The target is the toxin HicA.

Target sequence: MTRIGKLQEKLLRGSALSFAEFERLLMAYGFVLDRVKGSHHIYKHQSIGDRINAQPDGKSAKPYQVRQFLVIIEAHGLQLDDKA

Starting minibinder sequence: LDEVADKVLELFRNFKSMSKKDRFKALERAMEILKKNGVSADDIGEAFVDRGAVKIQTSVMNAVADDDDLFDFMFGNFFPHQ

Predicted complex (target, then binder):
Amino acid sequence: MTRIGKLQEKLLRGSALSFAEFERLLMAYGFVLDRVKGSHHIYKHQSIGDRINAQPDGKSAKPYQVRQFLVIIEAHGLQLDDKA
Amino acid sequence: LDEVADKVLELFRNFKSMSKKDRFKALERAMEILKKNGVSADDIGEAFVDRGAVKIQTSVMNAVADDDDLFDFMFGNFFPHQ
């Protein structure tokens, strides 16, 4: 199982993610960093154009932002891109 | 929190179709409501997800991220220390 495949499993089972883990998953699903304001990292999906705000809570990702991400990837049928 | 989330959702229901002026008015009103009720932007973000309103939230984020003035207003006023 690849490193990103392990992160995907962690995401899908609802485990807490570090902010670094959340950003790796965003990029693996086709999001790229679009804008930064302070600690807010605004990601944009290259195909669908939707944006997600990613802001750390310490070293952790905010759980509601991870849930937003899950809703978006499921609604659009986004697939893991192994090149991230 | 539910009552606050309902008010903000209604303000943002048609955000995508709004003019820039009306988008500013909606953001201003939403911020006033949050401030009056002691509710954080994170609380609202969580409430929107819990209510299945992520589409509305992404519509707001998409419009805001494309407009420097709206972007600065939102992240300067909803997240004043971040």

All structures here are computed, and the effect of each mutation is inferred from those predictions rather than measured.

Does N62A/D66Y in the binder compromise binding?

Result: Yes, predicted binding is compromised. The binder's N62 hydrogen-bonds to the backbone of target R51, and its D66 forms a salt bridge with that arginine. Alanine and tyrosine keep neither link, and a new hydrogen bond from binder T58 to target D50 apparently cannot compensate. The starting design remains the baseline.

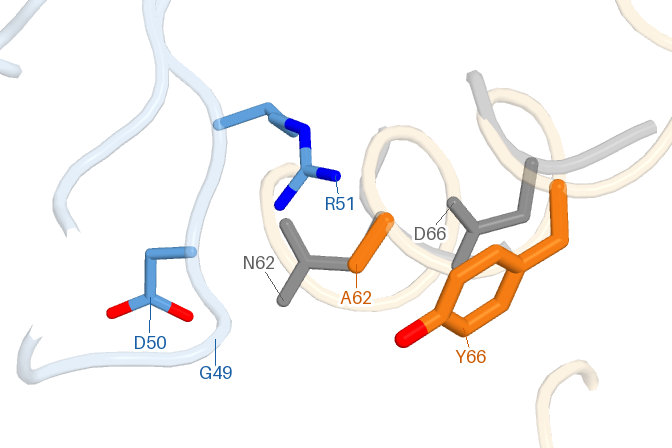
N62A/D66Y, with old side chains in gray, new ones in orange, and target G49, D50 and R51 in blue. Dashes in these pictures mark polar contacts in a single prediction; only those that persist from model to model count as bonds in the text.

Suppose someone swaps in D42N/N62Y. Is that an upgrade?

Result: No, a large predicted downgrade, and the candidate is dropped. Binder D42 pairs with target K62 and hydrogen-bonds to target Y64. Removing its charge may hurt, as may putting a bulky ring where binder N62 meets the backbone of target R51. The candidate cannot be placed reliably on the target, so its contacts are unknown.

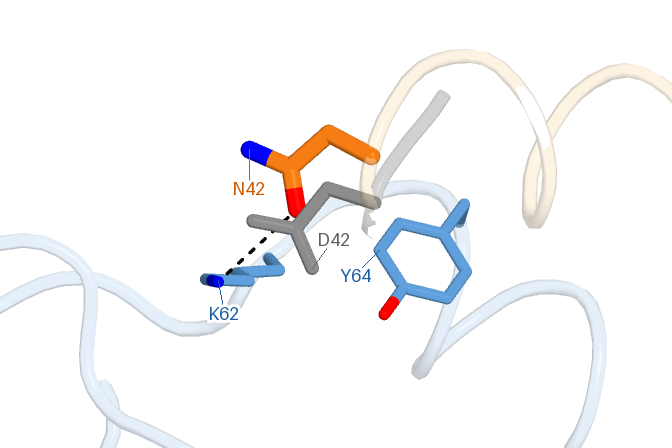
D42N beside target K62 and Y64.

How does G76D affect the binder's recognition of the target?

Result: Predicted recognition looks essentially the same. Glycine has no lasting contact, while aspartate forms a salt bridge with target K37. Binder D72 already pairs with that lysine, so a second acid may add little. The baseline stays.

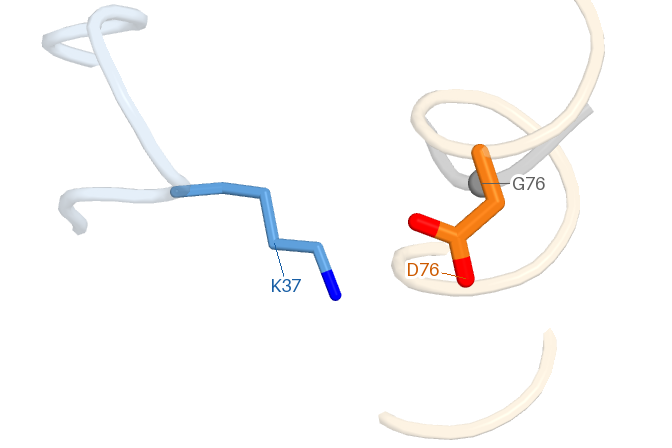
G76D beside target K37.

Can you tell whether M31A compromises binding?

Result: It doesn't; it strengthens predicted binding and joins the baseline. Neither methionine nor alanine at this site in the binder's second helix steadily touches the target. Elsewhere, binder M61 loses its contact with target I42, so the contacts do not explain the gain.

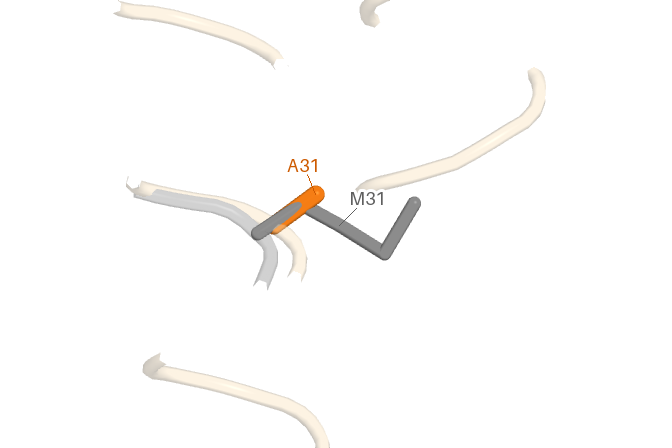
M31A, with no target residue near enough to show.

Would swapping in G38K/G76D be an upgrade?

Result: Yes, a predicted upgrade, and both mutations carry forward. Binder D76 again pairs with target K37, loop position 38 stays out of steady contact, and binder V49 leaves target R67. G76D alone makes little difference on the earlier baseline, so the gain may come from G38K or from the combination.

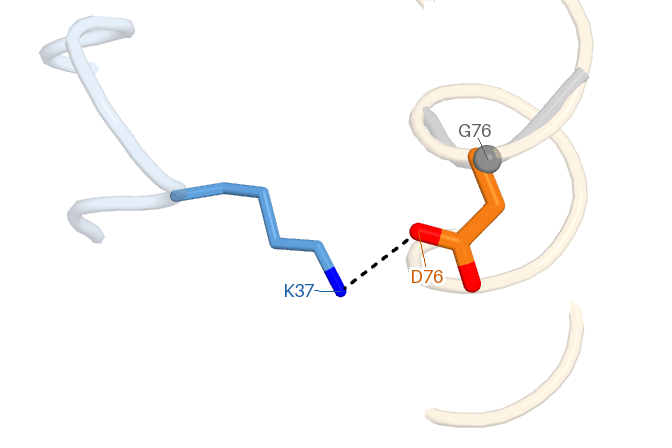
G76D and target K37.

What does G45Y/V49L/Q82S do to recognition?

Result: Modelled recognition suffers, so the baseline holds. In the binder's third helix, Y45 rests against target Y64, and L49 reaches target R67 as well as Q68. However, the shorter S82 loses a hydrogen bond to target Q55, and binder T58 and N62 both let go of target D50. These losses may outweigh the added packing.

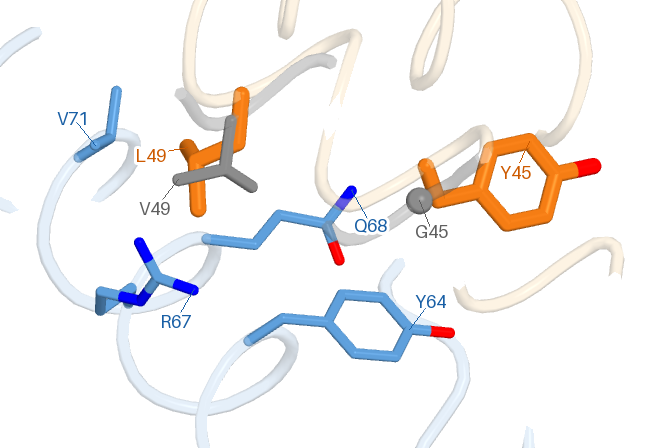
G45Y/V49L among target Y64, R67, Q68 and V71.

Does D42T/V54S/D72N compromise binding?

Result: Yes, predicted binding is severely compromised, and the candidate is set aside. At binder positions 42 and 72, salt bridges to target K62 and K37 become neutral hydrogen bonds. Binder V54 nestles against target Q68, V71 and I72, whereas serine only grazes the first two. Polar links to target R67, Q68 and D50 also disappear. Lost charge pairing and lost hydrophobic cover could both contribute.

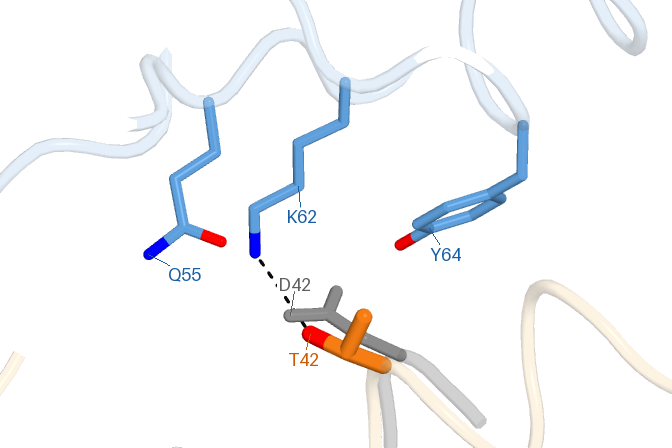
D42T near target Q55, K62 and Y64.

Suppose K25E goes in. Is that an upgrade?

Result: No, more of a wash in the prediction, and it is not kept. Neither side chain at this second-helix position holds a target contact, which may be why reversing the charge matters little.

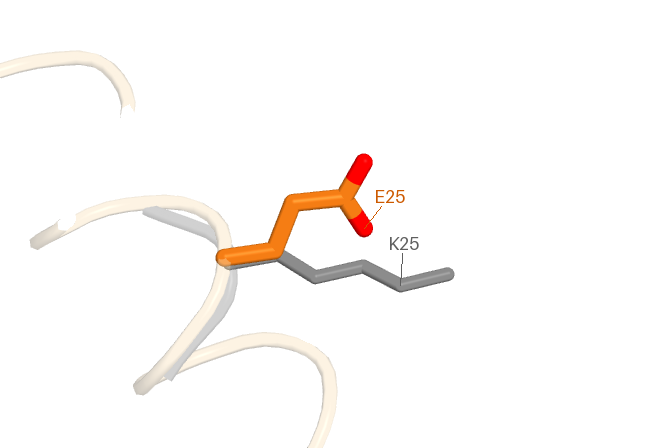
K25E, with no target residue close enough to draw.

Can you work out the effect of K16E/M74F on recognition?

Result: Predicted recognition improves, and this candidate becomes the baseline. The positions, in the binder's first and fifth helices, lack stable target contacts before and after. Binder M61 newly meets target N53, but that does not establish the cause, and neither mutation can be credited alone.

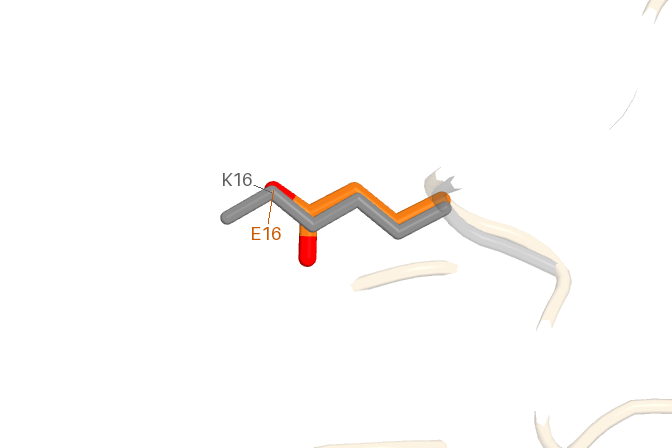
K16E, with no target residue within drawing range.

Would A65I/D68V be an upgrade for binding?

Result: No, a steep predicted downgrade, leaving the baseline unchanged. Binder I65 keeps the backbone hydrogen bond to target R35 and adds packing against target R35 and I42. Binder V68, however, gives up aspartate's salt bridge to R35. The lost charge pair, crowding at position 65, or both may be responsible.

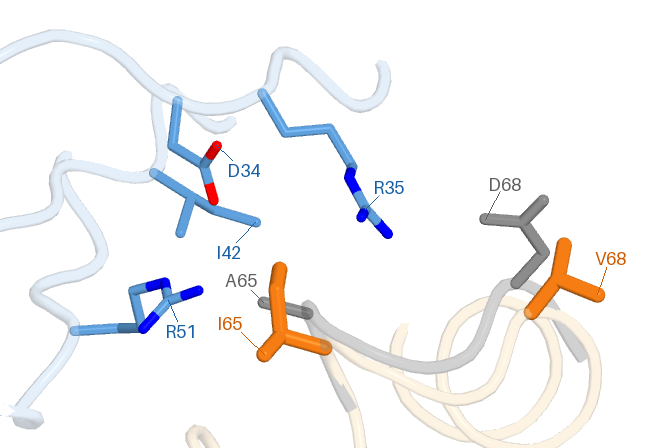
A65I/D68V near target D34, R35, I42 and R51.

Is binding compromised by D68W/F79T?

Result: Yes, heavily, according to the prediction, and neither mutation is kept. Binder W68 lies against target R35 but cannot form a salt bridge. In the binder's terminal loop, T79 still touches target H40 and adds a hydrogen bond, at the cost of an aromatic ring. This second setback without D68 suggests that its charge matters, though neither candidate isolates it.

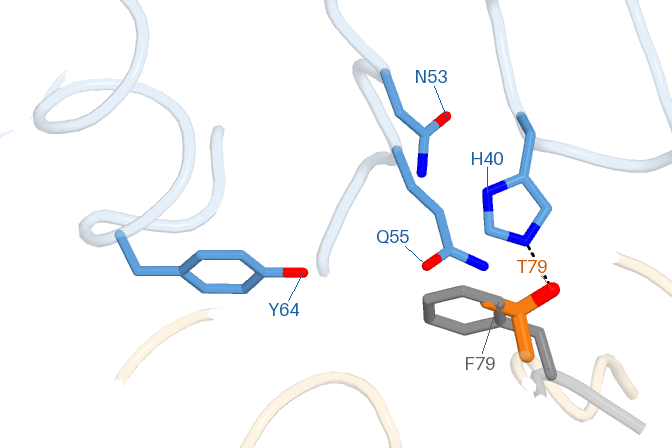
F79T near target H40, N53, Q55 and Y64.

How well does the binder recognise the target with M18K?

Result: About as well as before, in the prediction, so the baseline stands. This binder loop position has no persistent target contact with either side chain. The contact between binder M61 and target N53 disappears, suggesting that it is dispensable.

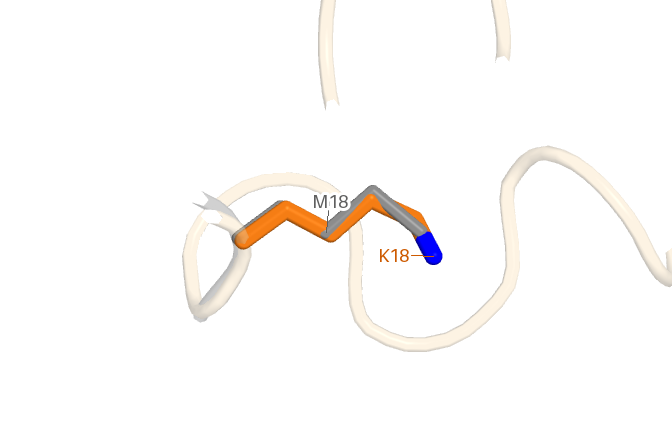
M18K, with no target residue close enough to appear.

Suppose someone introduces D42E/V54L/D72E. Is that an upgrade?

Result: No, a predicted downgrade, and the candidate is discarded. Both glutamates keep their salt bridges, and binder L54 touches target Q68 in addition to V71 and I72. Yet binder E42 loses the hydrogen bond to target Y64. All three mutations preserve the chemistry but enlarge the side chain, so fit probably matters too.

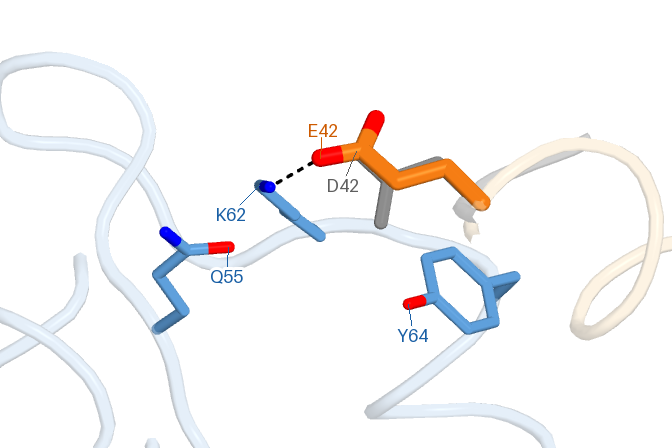
D42E beside target Q55, K62 and Y64.

What is the effect of D67A/F75D on recognition?

Result: Predicted recognition suffers greatly, and the baseline is retained. The ring of binder F75 sits against target K37, H40, I42 and N53, while aspartate reaches only H40. Binder D76 also loses its salt bridge to target K37. Position 67 merely brushes target R35 either way, so replacing the hydrophobic ring with a charge is the likelier cause.

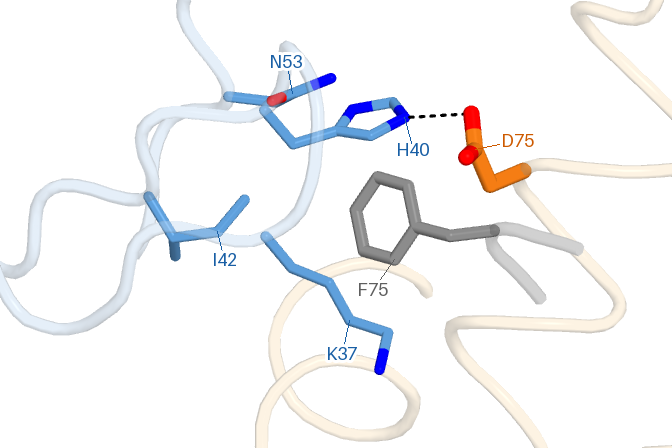
F75D among target K37, H40, I42 and N53.

Does Q57F/A65K/D67A compromise binding?

Result: Yes, computed binding is far weaker, and nothing carries forward. Binder K65 brings a positive charge close to target R51, which loses its salt bridge with binder D66, so repulsion is a plausible cause. Binder F57 also trades a hydrogen bond to target Q68 for packing, and position 67 loses its faint contact with target R35.

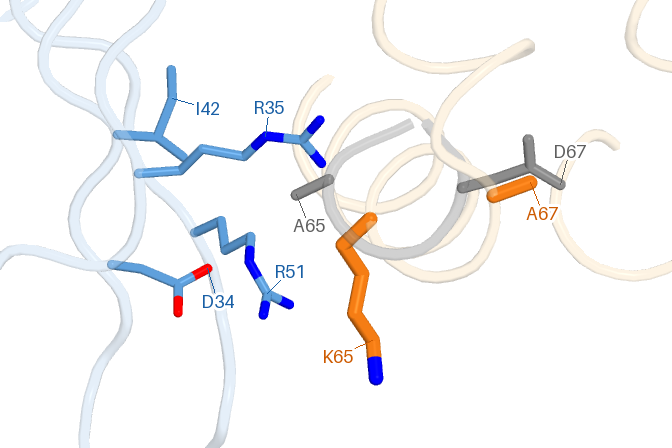
A65K/D67A near target D34, R35, I42 and R51.

Would I33L/A41G/R51K in the binder be an upgrade?

Result: Yes, a predicted upgrade, and all three mutations enter the baseline. These sites in the second and third helices make no regular target contact before or after. Binder N62 gains a hydrogen bond from its backbone to target R51, while binder Q57 loses its hydrogen bond to target Q68. The helices may settle differently, but the contacts leave the reason open.

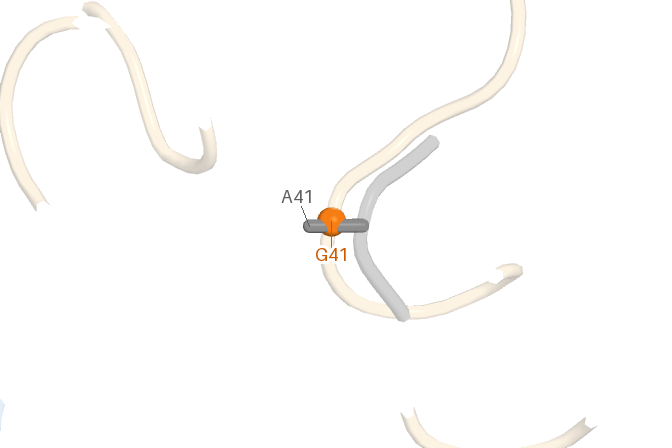
A41G, with no target residue near enough to draw.

This last candidate is the best overall, with predicted binding far better than the starting design's. It carries K16E/M31A/I33L/G38K/A41G/R51K/M74F/G76D.

Final sequence: LDEVADKVLELFRNFESMSKKDRFKALERAAELLKKNKVSGDDIGEAFVDKGAVKIQTSVMNAVADDDDLFDFFFDNFFPHQ

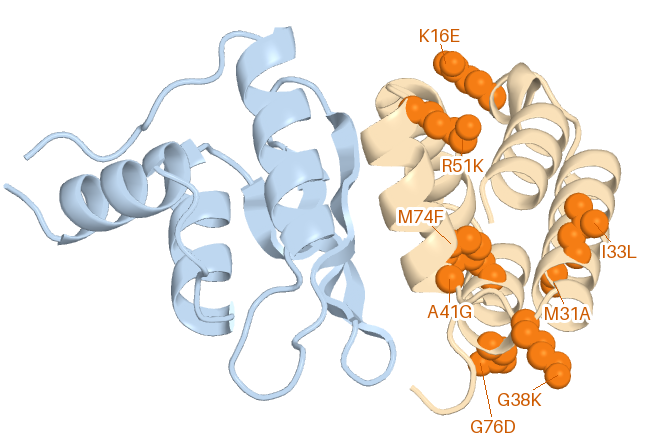
The whole final complex, with the target in pale blue, the binder in pale orange, and side chains that differ from the start as orange spheres.

Against HicA, the predictions favor acidic binder residues facing the target's basic ones: D42 for target K62, E46 and D50 for target R67, D66 for target R51, D68 for target R35, and D72 and D76 for target K37. They also favor keeping the hydrophobic contacts: binder V54 on target V71 and I72, binder M61, F71 and F75 around target I42, and binder F79 on target H40. Near target R51, the preferred binder has a hydrogen-bonding N62 and a small A65.

The predictions argue against removing the paired acids, enlarging side chains that already fit, charging position 75, or placing a lysine beside target R51, although each warning rests on mutations made in groups. Every improving candidate leaves the original interface residues in place and changes at least one position outside steady contact with the target.